# Designing a nanobody against a class I SAM-dependent methyltransferase

The target is a class I SAM-dependent methyltransferase from Anaerococcus, or possibly one domain of it.

Target sequence: MLTNKGFDFWSKEYDKSVEISNNDGSYPFAGYNNILNEIYNDILSKSYSNILDLGFGTGTLTSRLYECGYKVYGQDFSKKMLEVSKEKMPHAKLYLGDFSNGLVDPLLEHKYDAIIATYSLHHLTNKKKIKFLKDLQKLLNNKGCIYIGDIIFSSRKEHDKCMIDAKNEWDKDEIYFVVDEFKDYFPKMKFKKISDCSGIITLNKYI

Starting nanobody, numbered sequentially along the chain: QVQLQESGGGLVQPGGSLRLSCAASGTSSSGKVSGWYRQAPGKERELVASILSGGNTRYAESVEGRFTISRDNVKNTLYLQMNSLKPEDTAMYYCRDYQSDSWGQGTQVTVSS

A model of the two together, with the target as the first chain:
Amino acid sequence: MLTNKGFDFWSKEYDKSVEISNNDGSYPFAGYNNILNEIYNDILSKSYSNILDLGFGTGTLTSRLYECGYKVYGQDFSKKMLEVSKEKMPHAKLYLGDFSNGLVDPLLEHKYDAIIATYSLHHLTNKKKIKFLKDLQKLLNNKGCIYIGDIIFSSRKEHDKCMIDAKNEWDKDEIYFVVDEFKDYFPKMKFKKISDCSGIITLNKYI
Amino acid sequence: QVQLQESGGGLVQPGGSLRLSCAASGTSSSGKVSGWYRQAPGKERELVASILSGGNTRYAESVEGRFTISRDNVKNTLYLQMNSLKPEDTAMYYCRDYQSDSWGQGTQVTVSS
């Protein structure tokens, strides 16, 4: 589990690790570019304006949206990633904060059309993931959507298979989504598998 | 593959007007979401105006009220009506289709007395 300082140091190495894994089609970032492209294109297809990015990192996905003219808000616990992303998105409203404590107050003052979390929720327990997602649903505009692009498995069996296949590359400290374990809490949750170890969860505003 | 071709640039006096056109062609003329960008000498490329889904338009603060972005869906053509032009509007102007992430080659606008 990365601390704030560990994440700050890791920002440049993170981008290199993503490139290698995506190019190899291997854990942990297999399907990374496809995930980002699918979320980007889905947002483009809808009448959206306000975008919240949770764990925006270096801004790879969200800077593309920013450059299209979307109004961007974000939170990340890494000071270095905040500085990198502020350079890319000077008019975005970006804040430093740890998701385990929820969102910073300025972000709670708005409703959002799209809430994005890409590769950013691994340190939350399932209980904390559930609470966080329910809180995020309250921040959605009526036709809004939460997009989670991440290391995600349909079942615990698939999770365990990936863990075995990844061998020494597996990060035992990370807690990944297993969709079957969330169905009782989010019956309308949708999942699109992108690779053997990744995909996109979508949640609309519940009624 | 989407191909974009800009036209309508040129030399104009301060206070004048120009209308830029961006014709889209190719098998996927998907570009309901697109925008105009500009790059002045020695500066970064910046968003000028965009049309997003639902017909929502966005403008850079420096051009709001003077420029109007529009789209003719029959002709698959994106327009930028530029009124009350200023010397600081001098730049190479590019159109971009957001779905294909395609760029045109650009058209020069020069505002000079």

All structures here, and all verdicts on whether binding rises, falls or holds, are computed rather than measured.

## The CDR2 and CDR3 loops

If the binder carried N56->A in CDR2 and Y98->D in CDR3, would it lose grip on the target?

Prediction: Yes, its grip loosens greatly, and no reliable pose emerges. In the parent, binder N56 only grazes target S47 and Y48, whereas Y98 rests against target L44 and C68 and hydrogen-bonds through its backbone to Y40. A charged aspartate probably suits that hydrophobic patch poorly, though either replacement could be responsible.

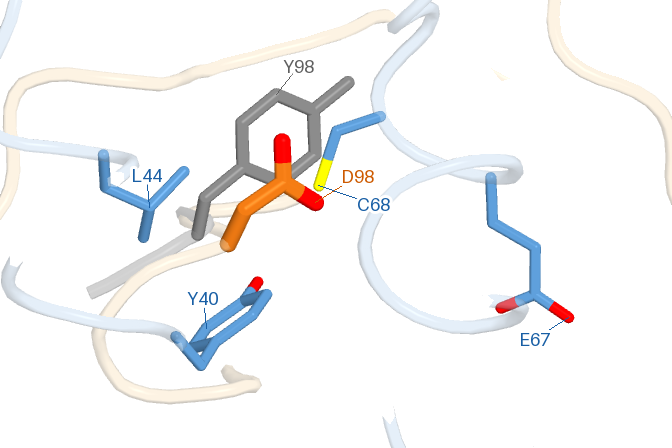
Y98->D laid onto the parent's pose near target Y40, L44, E67 and C68, with the old side chain gray, the new one orange and target residues blue. Only one of the repeated predictions is pictured each time, with dashes for its possible hydrogen bonds; some don't hold up in repeat predictions, and the text doesn't count them.

Is the binder improved by G54->A in CDR2?

Prediction: It appears not; binding worsens sharply. Glycine hardly reaches target S47, while alanine packs against it, so the contacts do not explain the loss. Perhaps this version of the loop needs glycine's backbone freedom.

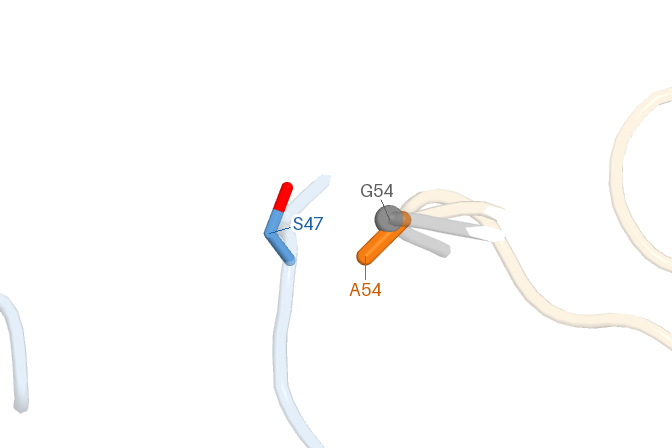
G54->A beside target S47, with the parent laid onto the new pose.

Would you keep a variant with S53->A in CDR2 and D101->V in CDR3?

Prediction: Drop it; binding suffers badly. Binder S53 hydrogen-bonds to the backbone of target L44 and lies against K46, but alanine has no hydroxyl and merely brushes this stretch. V101 loses a faint contact with target R64.

Elsewhere, binder L52 gains packing on target S49, but binder R58 loses its hydrogen bond to S49 and binder R96 its salt bridge to target E67. The missing hydroxyl is a plausible cause, although it is not tested alone.

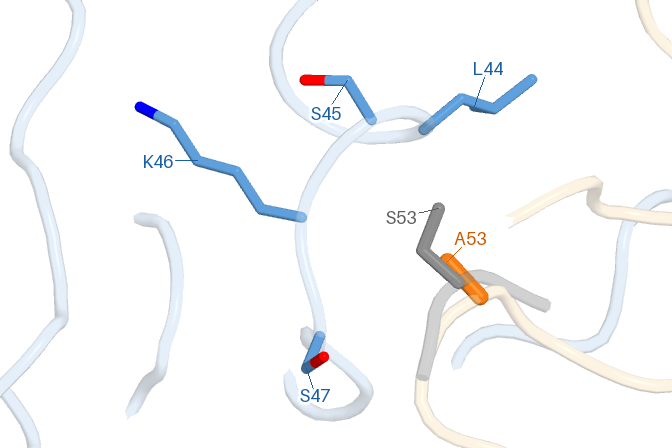
S53->A near target L44, S45, K46 and S47.

Does L52->Y in CDR2 improve, impair or maintain binding?

Prediction: It likely impairs it. Leucine sits against target C68 and Y70. Tyrosine keeps the Y70 contact and hydrogen-bonds to the backbone of C68 and G69. However, binder S53 switches its backbone partner from target L44 to S45 and trades packing on K46 for S45. The bulky ring may displace its neighbor at a cost the new bonds cannot repay.

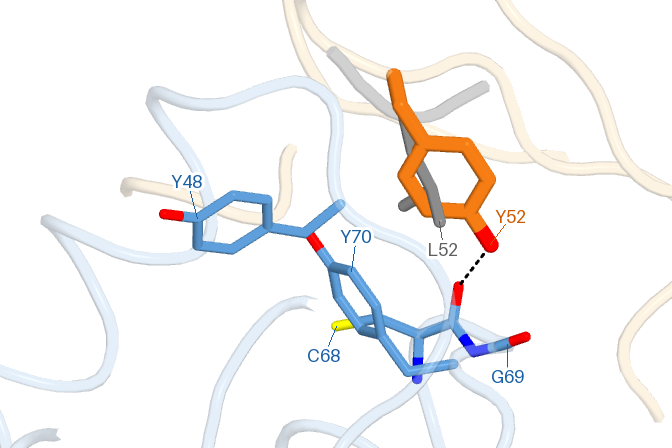
L52->Y near target Y48, C68, G69 and Y70.

Suppose someone swapped in Y98->N alone in CDR3. Would that be an upgrade?

Prediction: No, a large downgrade, with no dependable pose. Asparagine is neutral, so the trouble at this position seems to go beyond aspartate's charge. Both small polar side chains lack the ring that covers target L44 and C68.

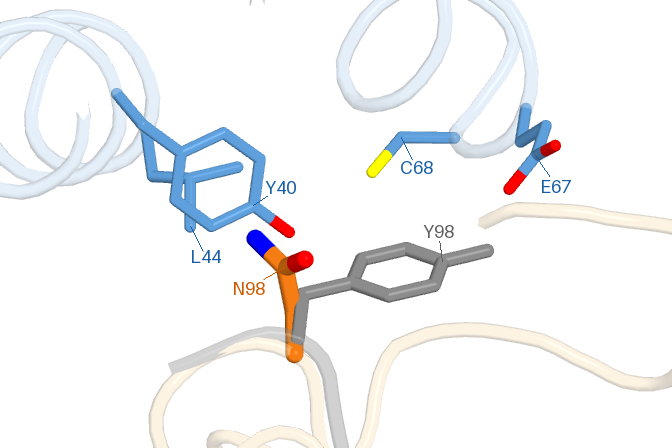
Y98->N laid onto the parent's pose near target Y40, L44, E67 and C68.

Should you expect R58->K in CDR2 to leave binding intact, or change it?

Prediction: It leaves binding about intact. Lysine preserves arginine's hydrogen bond to target S49 but gives up its packing on G69. Either long, positive donor seems adequate here. With no clear gain, the parent keeps R58.

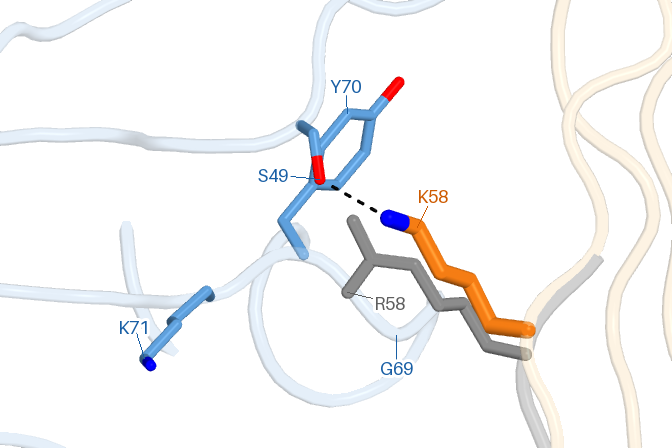
R58->K near target S49, G69, Y70 and K71.

If the G54->Q variant were made in CDR2, would it lose grip?

Prediction: Yes, its grip weakens greatly. Glutamine packs on target S47, which glycine only skims, and binder S53 gains a hydrogen bond to the backbone of target S45. The added contacts cannot explain the decline. As with alanine, this parent's loop may accommodate a side chain poorly.

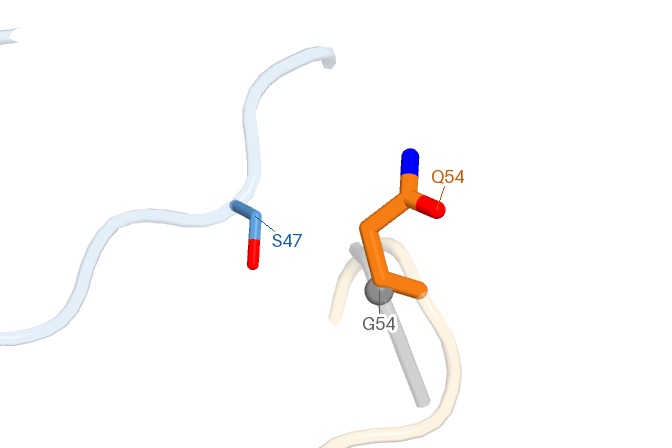
G54->Q beside target S47.

Is the binder improved by S53->Y in CDR2 together with R96->N in CDR3?

Prediction: It appears not; binding is far worse and the pose uncertain. A rigid ring may not fit where serine meets the backbone of target L44, and asparagine cannot reproduce binder R96's salt bridge to target E67. Their separate effects are unknown.

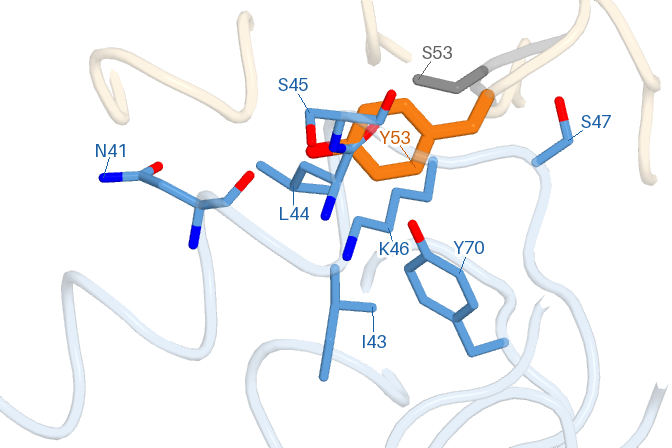
S53->Y laid onto the parent's pose near target L44, S45, K46 and S47.

Would you keep or drop a variant with L52->T and S53->R, both in CDR2?

Prediction: Keep it; binding improves, and it becomes the parent. Threonine lies against target G69 and Y70, where leucine met C68 and Y70. Arginine retains serine's hydrogen bond to the backbone of target L44, adds one to that of S45, and packs along S45, K46 and S47. A flexible, positive donor plausibly suits the carbonyls at a helix end, and the smaller threonine may make room, but neither earns the credit alone.

The pose also shifts. Binder V33 reaches target C68, and framework Y37 now packs on target E67 and hydrogen-bonds to its side chain instead of its backbone. Binder R58's bond to target S49 and R96's salt bridge both disappear, so neither seems essential in this pose.

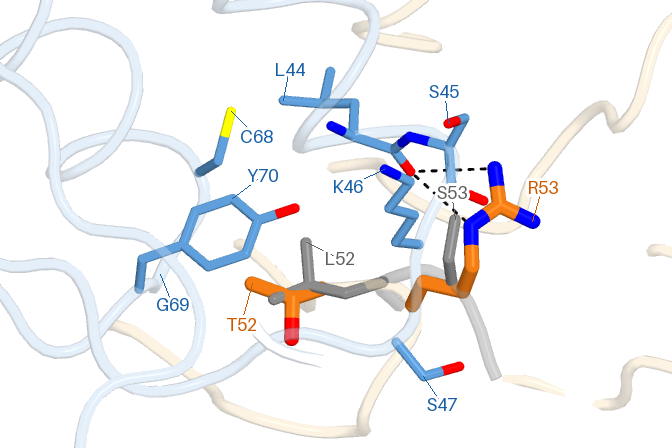
L52->T and S53->R near target L44 to S47 and C68 to Y70.

Do R53->Y and T57->L, both in CDR2, improve, impair or maintain binding?

Prediction: They likely impair it severely, leaving no trustworthy pose. Binder T57 only grazes target G69, whereas R53 bonds to the backbone of L44 and S45. Tyrosine probably cannot follow arginine's path, although both variants with Y53 carry a second replacement.

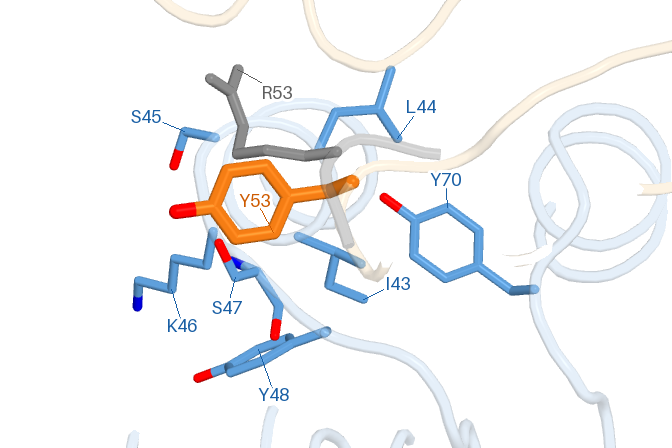
R53->Y laid onto the parent's pose near target I43 to Y48 and Y70.

## The binder's face toward target L44 and C68

Suppose someone swapped in S50->F in CDR2 and Q99->L in CDR3. Would that be an upgrade?

Prediction: No, a steep downgrade, without a settled pose. Binder S50 nestles against target C68 and hydrogen-bonds to the backbone of E67 and C68. Binder Q99 bonds to the backbone of target N41 and rests on L44. Neither new side chain can hydrogen-bond, and phenylalanine may also crowd the site. Either could account for the loss.

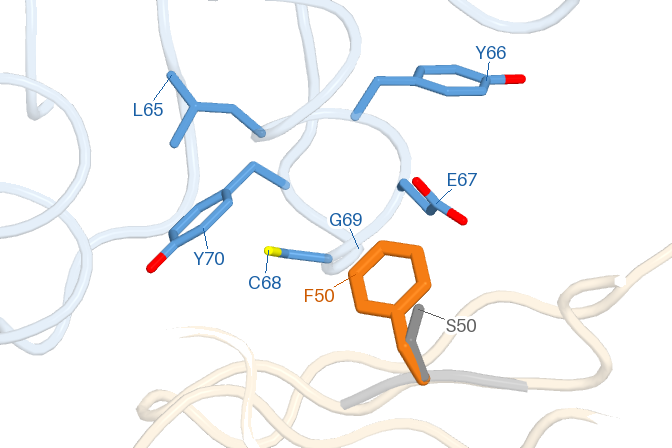
S50->F laid onto the parent's pose near target L65 to Y70.

Should you expect V33->S in CDR1 to leave binding intact, or change it?

Prediction: It changes it, much for the worse, and no convincing pose remains. Valine packs on target L44 and C68. The smaller, polar serine probably covers this hydrophobic patch poorly.

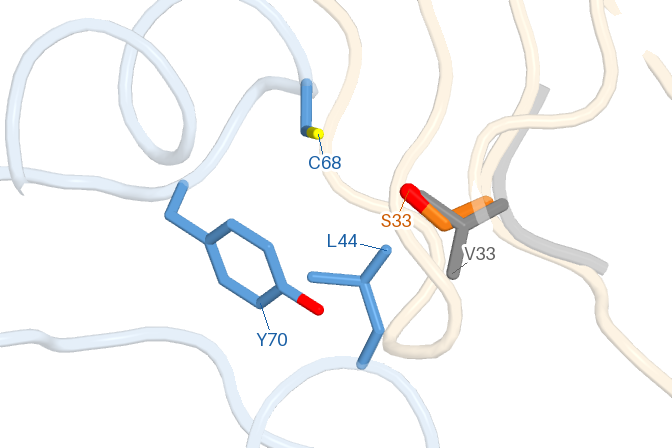
V33->S laid onto the parent's pose near target L44, C68 and Y70.

## CDR2 beside the target's K46 to S49 loop

If G54->A were made in the current parent, with its T52 and R53, would the binder lose grip?

Prediction: No, its grip tightens, and this variant becomes the parent. Glycine brushes target S47 and Y48, while alanine packs on S47. The same replacement made the same contact earlier and fared far worse. The new neighbors and shifted pose may now let the methyl group fit without strain.

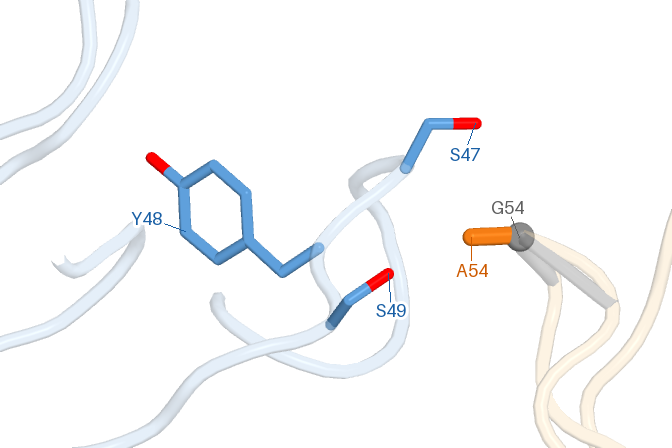
G54->A near target S47, Y48 and S49, with the parent laid onto the new pose.

Is this binder improved by R53->P in CDR2?

Prediction: It appears not; binding drops steeply. Arginine bonds to the backbone of target L44 and stretches along S45 to S47. Proline donates no hydrogen bond and only skims K46 and S47, and binder Y37 also loses its hold on target E67. Lost reach and a constrained backbone may both contribute.

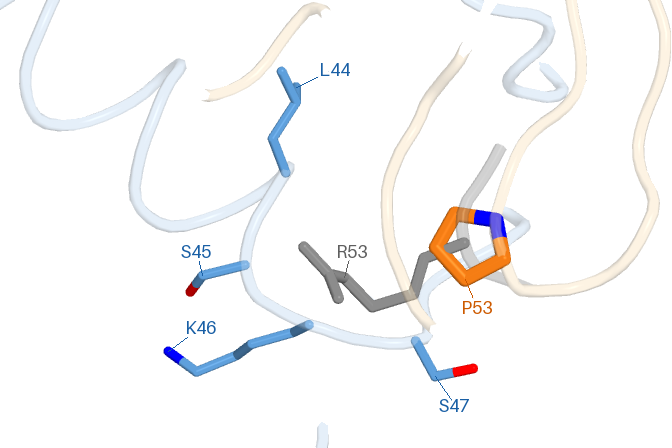
R53->P near target L44, S45, K46 and S47.

## The CDR1 loop

Would you keep the V33->I variant or drop it?

Prediction: Drop it; binding suffers, though less than it did with serine. Isoleucine touches target L44 and C68 just as valine does, so the contacts show no cause. Taken with the serine result, this suggests a hydrophobic space that valine already fills.

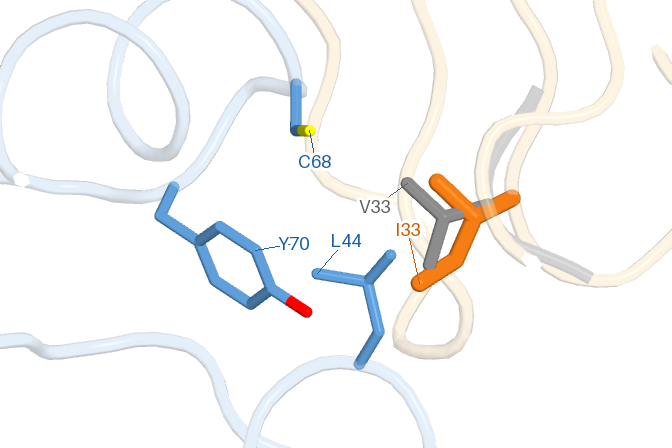
V33->I near target L44, C68 and Y70.

Do G31->L and S34->A improve, impair or maintain binding?

Prediction: They likely improve it, and both are carried forward. Neither binder position contacts the target consistently, before or after. They might steady CDR1 around V33, but the contacts offer no explanation and the two effects cannot be separated.

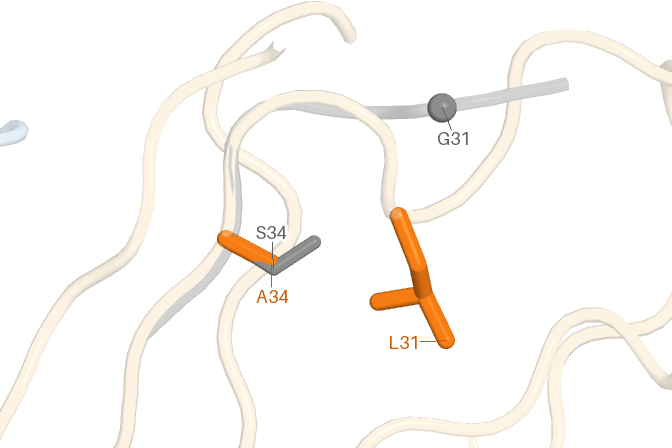
G31->L and S34->A, with the parent laid onto the new pose and no target residue close enough to draw.

## The whole interface

The best design carries G31->L, S34->A, L52->T, S53->R and G54->A. It is predicted to bind far better than the starting nanobody, with a confidently modelled interface.

Final sequence: QVQLQESGGGLVQPGGSLRLSCAASGTSSSLKVAGWYRQAPGKERELVASITRAGNTRYAESVEGRFTISRDNVKNTLYLQMNSLKPEDTAMYYCRDYQSDSWGQGTQVTVSS

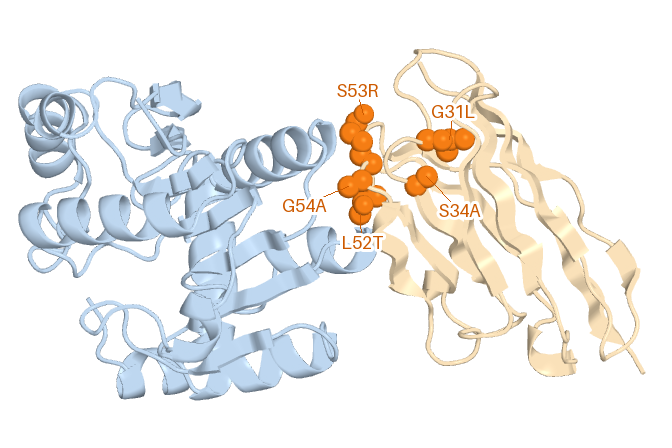
The final complex, with the target pale blue, the binder pale orange and side chains that differ from the start as orange spheres.

The predictions favor hydrophobic cover for target L44 and C68, from a snug valine at binder position 33 and a ring at 98, with binder Q99 also resting on L44. They favor hydrogen-bond donors facing the target's backbone: binder S50 at E67 and C68, and the long, flexible R53 at L44. Binder R53 works alongside a compact T52 against target G69 and Y70, and A54 helps only in the design carrying that pair.

Around this core, binder Y37 and L47 meet target E67, binder N56 bonds to target S49, and binder R58 bonds to the backbone of target Y66 and Y70. None of these final contacts is tested alone.

The predictions argue against small polar residues at binder positions 33 and 98, extra bulk at 33 or 52, proline at 53, and alanine or glutamine at 54 in the original loop. Aromatic rings at 50 or 53 and alanine at 53 also look unfavorable, though that evidence comes only from paired replacements.